# Shaping a minibinder against a ClpS domain protein

The target is an adaptor protein ClpS core domain-containing protein from a marine metagenome: MEIVIETPQIQDPKRHVKVRPKIKKPNLFAVILVNDNFTTMEFVIYILKTIFEKSDEEAMAIMLNVHQKGKGTAGVYPFQIAEQKAYETKMAAQANEYPLQVELDEIDT

The starting design is a minibinder of 93 residues: SSKDFLNFIINILFELIEKIENPELRKKLKKRVEDAAEEIDEDNEEEALKIYKKIFKELFKEVFEGMDEEEAEEEAEKFFELMLKVKEKKKNQ

Structure prediction before any mutation:
């Protein structure tokens, strides 16, 4: 049995038989901060700068959206990273006795 | 410095404007900020801050539903105080 697989000189797409199952692209998840009447604006900025690595300007803008529109996206990540950052946010909020809620929204790709 | 704080304000304004979905409103507000930045005398910090605060009030009324003139003024003041706090914390690092 000859197992010589033709190696495309430059990955000729016409010669690639699409035999492998489709590789599903990892979906991205938005980490959503939900406004409440007790979590301070300063704490939200702190979270955005530390856990989500936002600049001062980005954190201020996101915080304002959370305050005024009820929700705001802290960042977009693959699921495991989004889940870890949501967990870190919940732990930080609990440690400071804030009821800050965090949601994960899947983004269609 | 006062120029650093004014740039901080402008950058925040652009971050907020970029989140606006309506492209006509986004373009309108962007031009408002750009025109103000060209005309403001940065050596007169007090006047510059008044102008930028007024632009924040305009943005709040255009972007955030249900906000009247008095509410927009109050929110602009609160946000400006918060910007000052954030800027001062940089000095302690």
């Amino acid at each position: 049995m000859e197992i010589v697989i033709e190696t495309p000189q430059i990955q000729d797409p016409k010669r690639h038989v699409k035999v492998r199952p489709k590789i599903k692209k990892p979906n991205l998840f938005a980490v959503i901060l939900v406004n409440d009447n007790f979590t301070t604006m300063e704490f939200v900025i702190y979270i955005l700068k530390t856990i989500f690595e936002k600049s001062d300007e980005e954190a201020m803008a996101i915080m304002l959206n959370v305050h005024q529109k009820g929700k705001g996206t802290a960042g977009v990540y693959p699921f495991q990273i989004a889940e870890q950052k949501a967990y870190e946010t919940k732990m930080a909020a609990q440690a400071n006795e804030y009821p800050l809620q965090v949601e994960l929204d899947e983004i269609d790709t | 410095s006062s120029k650093d704080f004014l740039n901080f304000i402008i950058n925040i304004l652009f971050e907020l404007i970029e989140k606006i979905e309506n492209p006509e409103l986004r373009k309108k507000l962007k031009k408002r900020v750009e025109d103000a930045a060209e005309e403001i005398d940065e050596d007169n910090e007090e006047e510059a801050l008044k102008i930028y605060k007024k632009i924040f009030k305009e943005l709040f009324k255009e972007v955030f539903e249900g906000m009247d003139e008095e509410e927009a003024e109050e929110e602009a003041e609160k946000f400006f105080e918060l910007m000052l706090k954030v800027k001062e914390k940089k000095k302690n690092q």

The site lies on the target's helices. It includes the nonpolar residues M41, I45, M60, A61, M63 and L64, the acidic E42, D56, E57 and E58, and a polar stretch with N65, H67, Q68 and K69. The binder meets it with helices 1 and 4, plus a residue each from helix 3 and the following loop.

All structures and binding effects here are inferred by computation, not observed in experiments. Each variant is built from and compared with the reference, meaning the best design so far.

## Around the target's M60 and L64

What does L16H do in the binder's helix 1? It is predicted to be severely damaging. In the reference, L16 rests against the target's A61 and L64, whereas the variant has no reliable placement on the target. A polar imidazole ring is probably a poor substitute for leucine against two hydrocarbon side chains.

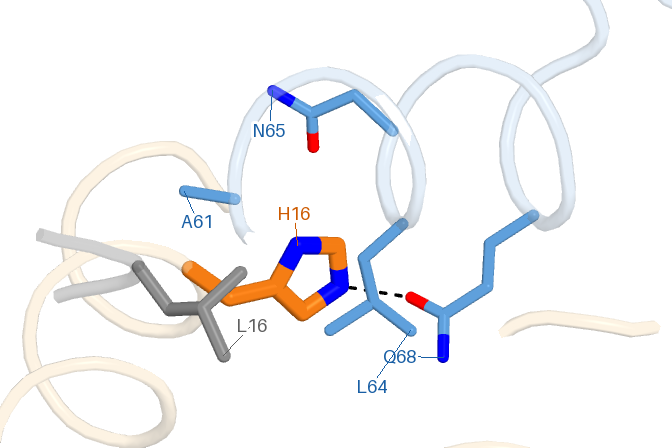
L16H is shown with the old side chain in gray, the new one in orange and the target's A61, L64, N65 and Q68 in blue. These views use one predicted model apiece and draw its polar contacts as dashes; the description keeps to bonds found in a majority of the models.

How does F79K fare in helix 4? The result is a large predicted loss. F79 lies across the target's M60, M63 and L64, and with lysine there the bound arrangement becomes uncertain. The likely cost is bringing a charge, which prefers water, onto a nonpolar surface.

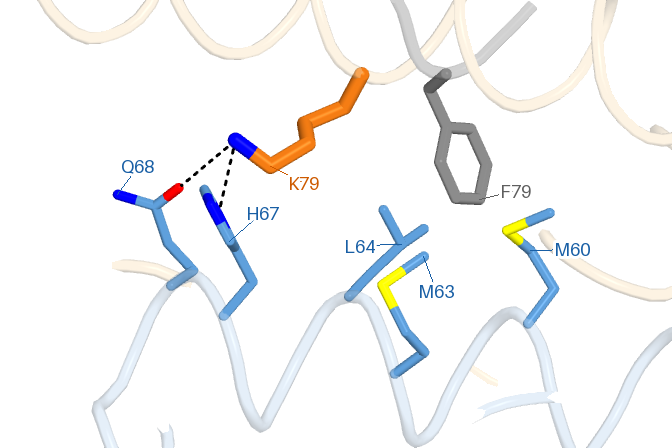
F79K appears with the target's M60, M63, L64, H67 and Q68.

Can helix 3 take F60P? This replacement is predicted to be very damaging. The binder's F60 touches the target's L64, and no dependable complex emerges with proline. Proline removes the aromatic ring and cannot donate a backbone hydrogen bond, so both the contact and the helix may suffer.

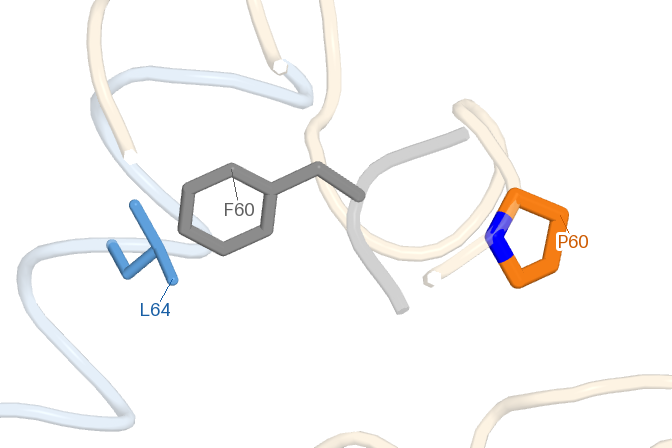
F60P is laid onto the earlier design's pose, beside the target's L64.

What about M83F in helix 4? A large loss is predicted. The binder's M83 sits against the target's M60, but the variant cannot be placed with confidence. Both side chains are hydrophobic, which points to shape: a rigid ring may not fit where a flexible methionine does.

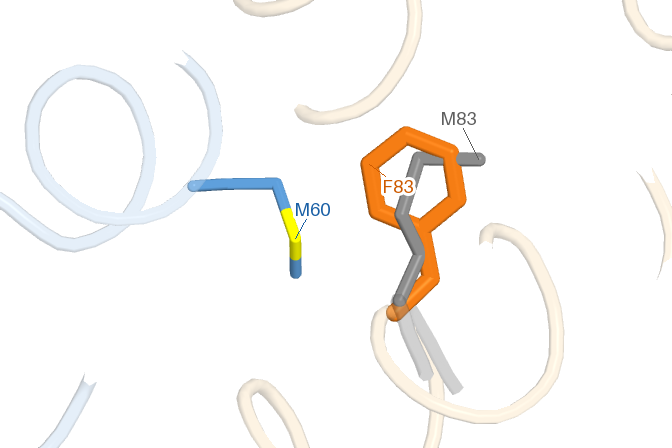
M83F is drawn next to the target's M60.

What follows from L82A, one residue earlier? It brings a heavy predicted loss. L82 reaches the target's M41, E42, I45 and M60, bridging two segments of the site. The alanine variant has no trustworthy binding geometry, plausibly because a methyl group is too short to fill that space.

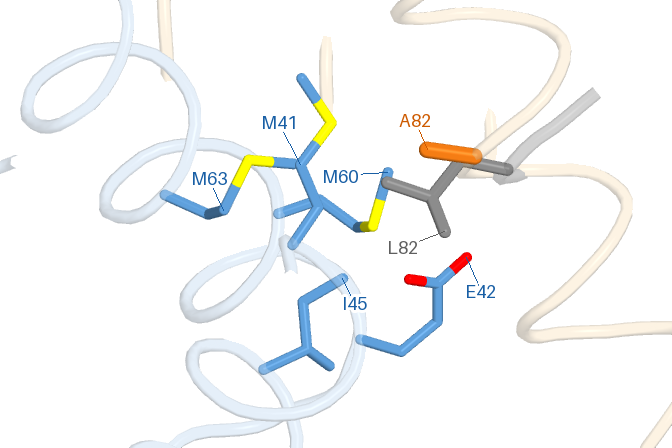
L82A is shown among the target's M41, E42, I45, M60 and M63.

## The acidic edge and the aromatic contacts

Does N11D matter in helix 1? Yes, it is predicted to be damaging. N11 lies against the target's E57, and aspartate keeps that contact while putting a negative charge beside the glutamate. Since the side chain hardly changes shape, repulsion is the natural explanation.

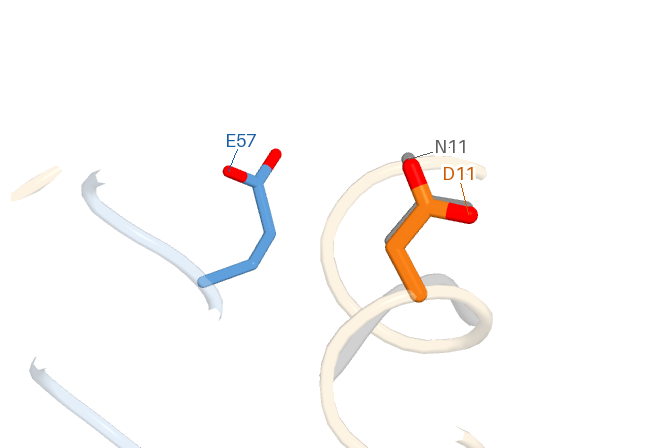
N11D appears beside the target's E57.

How does helix 3 respond to F60I? The replacement gives a predicted loss, though a smaller one than proline. Where F60 meets the target's L64 in the reference, the variant yields no reliable complex to inspect. Being hydrophobic seems insufficient here, and the ring's reach or flat shape may matter.

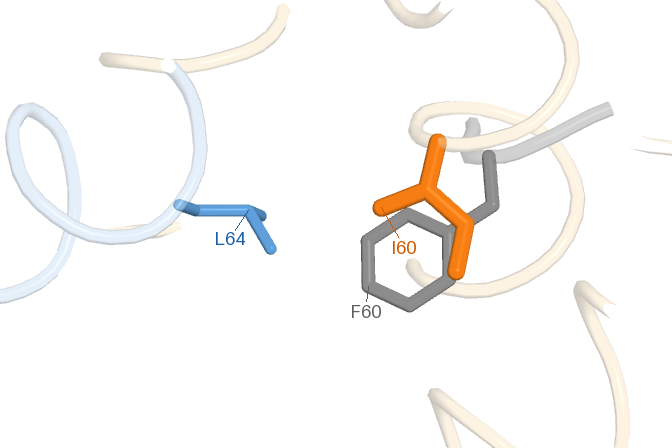
F60I is overlaid on the earlier design's pose, with the target's L64.

What happens with F79W in helix 4? Tryptophan is predicted to be damaging. The variant's position is too uncertain to tell whether contacts with the target's M60, M63 and L64 survive. The loss is milder than with lysine, which would fit a side chain of suitable chemistry but excessive bulk.

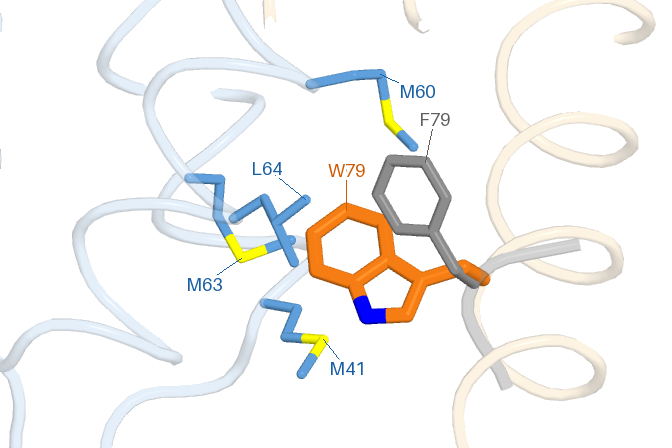
F79W is drawn with the target's M41, M60, M63 and L64.

And K85Q, further along that helix? It is predicted to be tolerated, with no real change, so the reference keeps lysine. K85 forms a salt bridge with the target's E42, which glutamine only grazes. That bridge apparently adds little, as is common for charge pairs that compete with water.

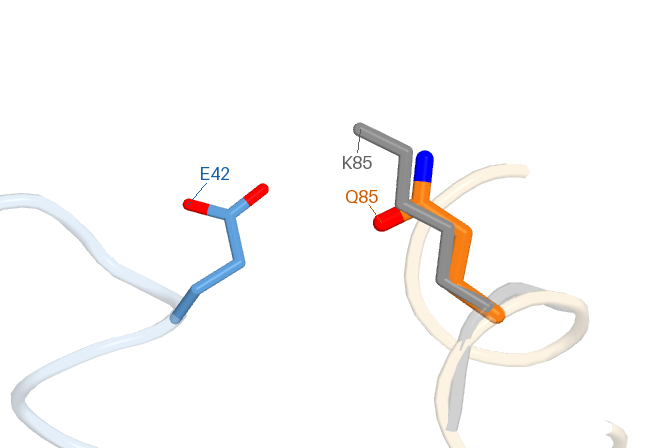
K85Q is shown beside the target's E42.

What does F8L/F79Y do across helices 1 and 4? Together, the replacements produce a large predicted loss. In the reference, F8 leans on the target's D56 and E57, while F79 covers its M60, M63 and L64. The variant has no convincing bound arrangement, and this result alone cannot assign the damage to either replacement.

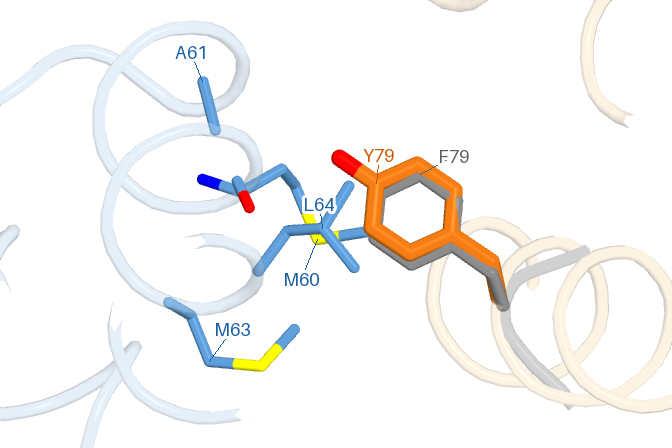
F79Y, from this pair, appears with the target's M60, A61, M63 and L64.

How does V86N play out in helix 4? It is predicted to be strongly damaging. V86 nestles against the target's D56 and M60, and with asparagine the binder's placement becomes unreliable. An amide may give up water next to the methionine without finding adequate hydrogen bonds in return.

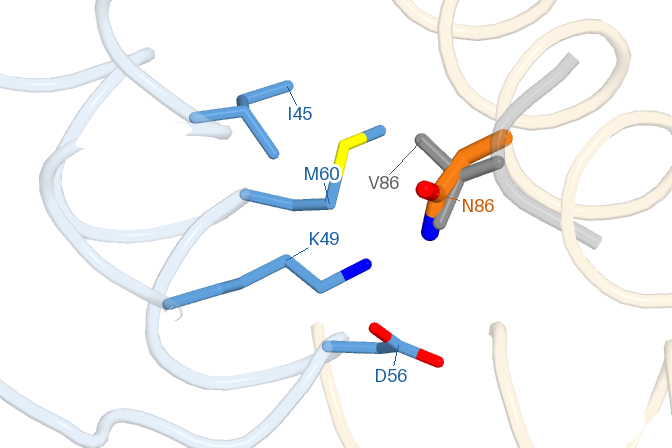
V86N is shown with the target's I45, K49, D56 and M60.

What comes of K19E, a charge reversal in helix 1? The predicted effect is neutral, and the reference stays. K19 touches the target's A61, while glutamate instead hydrogen bonds to its N65. The binder's E75 also gains packing against the target's Q68, so the lost and gained contacts may roughly balance.

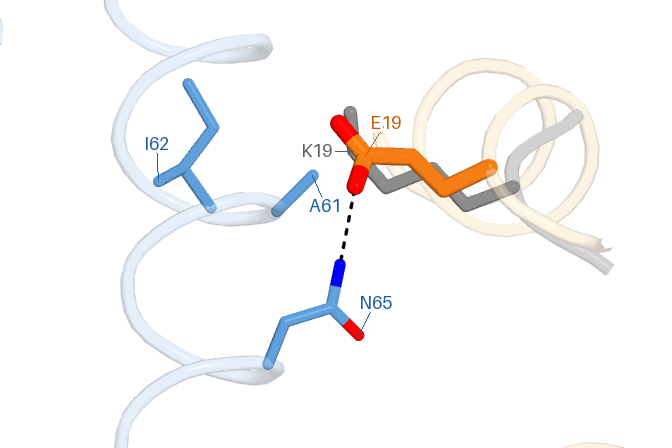
K19E is drawn near the target's A61, I62 and N65.

## Facing the target's helix from E57 to L64

What does F79Y do alone in helix 4? It is predicted to be advantageous, and this variant becomes the reference. Tyrosine preserves the ring's contacts with the target's M60, M63 and L64 and adds a hydrogen bond to the backbone of M60. Its hydroxyl probably anchors the ring without lysine's charge or tryptophan's bulk. The earlier paired loss therefore seems to come from F8L, alone or in combination.

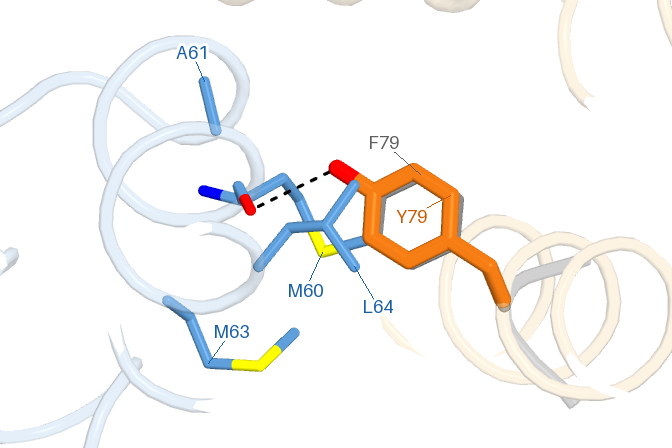
F79Y is shown against the target's M60, A61, M63 and L64.

How does I12V fare in helix 1? It yields a predicted gain and is carried forward. Valine is one carbon smaller than isoleucine, yet both contact the target's E57 and M60. The smaller side chain might let the helix settle more comfortably, but the contacts themselves do not explain the gain.

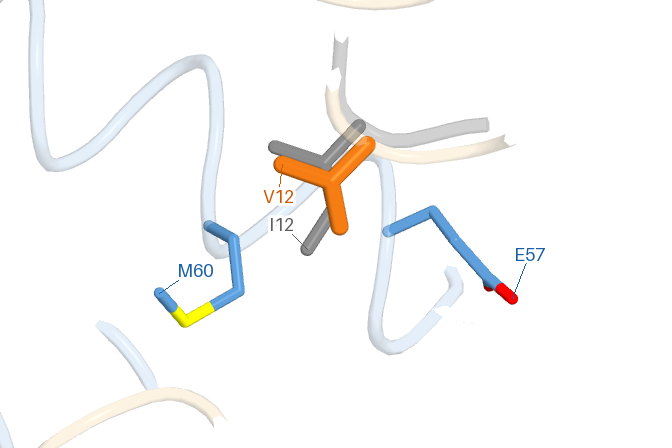
I12V appears with the target's E57 and M60.

What is the effect of N11K/E71K, in helices 1 and 4? The pair is predicted to be advantageous, and both lysines enter the reference. K11 rests on the target's E57 as asparagine does, and binder position 71 has no lasting target contact with either side chain. A more positive binder may suit this acidic site, in line with the loss from N11D, although neither replacement can be credited separately.

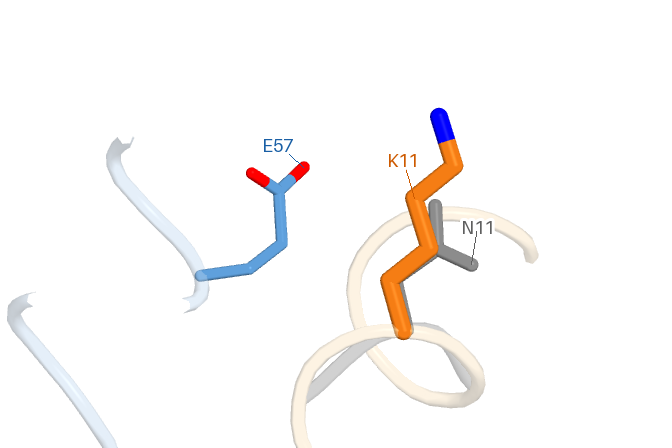
N11K is drawn beside the target's E57.

## The binder's loop and the surrounding helices

What about E15D/F64L, in helix 1 and the loop? A large loss is predicted. The binder's E15 lies against the target's E57 and E58, despite the like charge, and its F64 meets the target's L64, Q68 and K69. The variant cannot be positioned reliably. Both new side chains are smaller and aspartate favors helices less, so either replacement could be responsible.

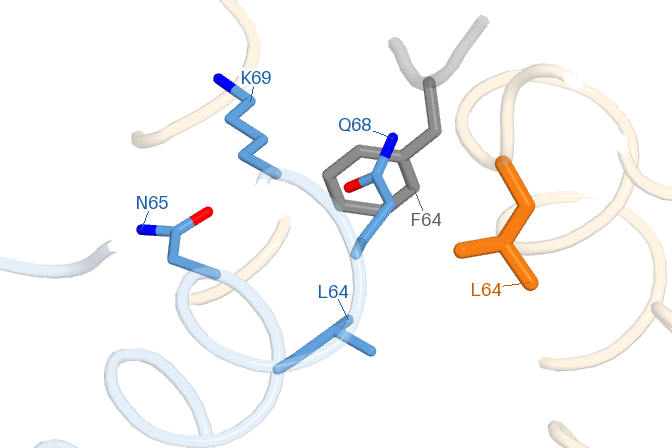
F64L is shown with the target's L64, N65, Q68 and K69.

Does A76V change anything in helix 4? It gives a predicted gain and joins the reference. Neither alanine nor valine is in consistent contact with the target, but elsewhere the binder's K19 gains a salt bridge to the target's E58. The added bulk may act indirectly, by adjusting how the binder's helices sit together.

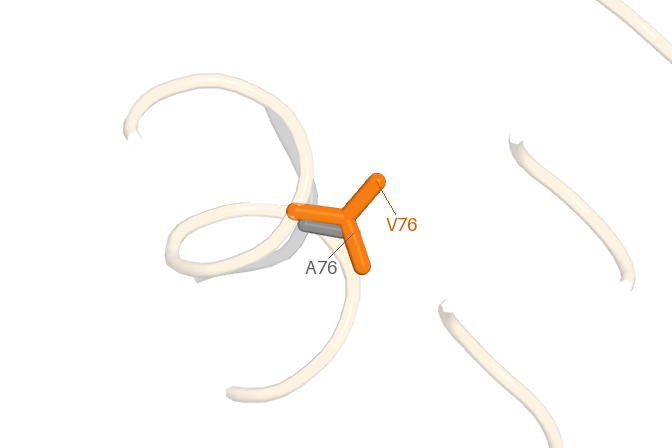
A76V is shown with no target residue near enough to draw.

How does helix 1 take I17V? The replacement is predicted to be tolerated, leaving things about level, and it is not kept. Neither side chain holds a contact with the target, and the binder seems able to absorb the loss of one carbon here.

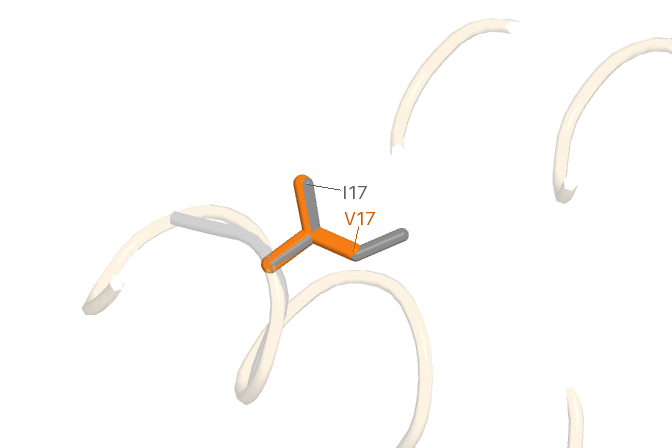
I17V appears without any target residue in drawing range.

What happens with F64Y in the loop? Essentially no change is predicted, so the reference retains phenylalanine. Tyrosine keeps the contacts with the target's L64, Q68 and K69 and adds a hydrogen bond to its N65. Meanwhile, the binder's E75 loses its hydrogen bond to the target's H67, which may cancel the benefit.

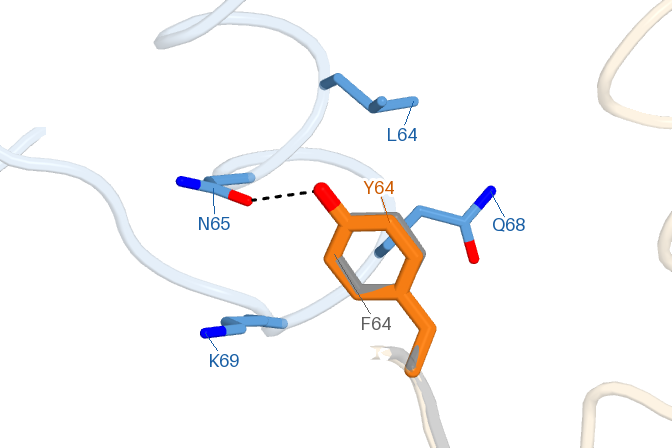
F64Y is drawn with the target's L64, N65, Q68 and K69.

## The whole interface

The best design carries N11K/I12V/E71K/A76V/F79Y, with a large predicted gain over the start and a confidently modelled interface. Its sequence is: SSKDFLNFIIKVLFELIEKIENPELRKKLKKRVEDAAEEIDEDNEEEALKIYKKIFKELFKEVFEGMDEEKAEEEVEKYFELMLKVKEKKKNQ

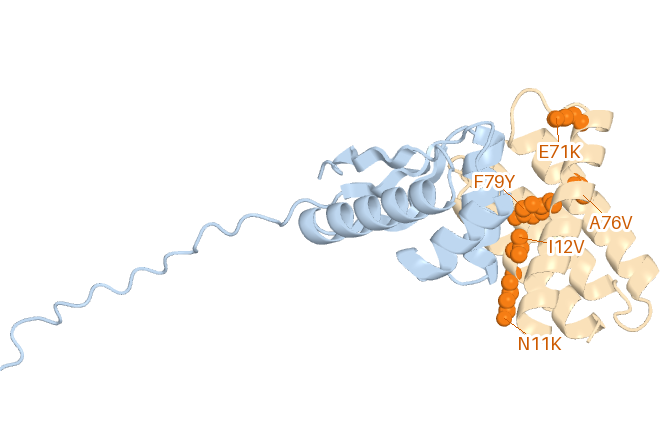
The final complex shows the target in pale blue, the binder in pale orange and the side chains that differ from the start as orange spheres.

The predictions favor a binder that covers the target's M60 and L64 region with closely fitted, largely nonpolar side chains. These are leucine at binder positions 16 and 82, phenylalanine at 60, methionine at 83 and valine at 86. At 79, tyrosine is the best of the residues tried, combining ring packing with a hydrogen bond to the target's backbone. Valine is preferred to isoleucine at 12 and, without direct contact, to alanine at 76. Aromatic rings at 8 and 64 look worth keeping, though the losses there come only from paired replacements.

Around that center, the predictions favor lysines at binder positions 11 and 71 taken together, and disfavor aspartate at 11, beside the target's E57. Binder positions 19 and 85 are more forgiving. The binder's E75 hydrogen bonds to the target's H67 and Q68, and its K90 pairs with the target's D56, but no variant tests either position. The changes to avoid are mostly in the center itself: a charged or strongly polar side chain at 16, 79 or 86, a bulkier ring at 79 or 83, a much shorter side chain at 82, and isoleucine or especially proline at 60.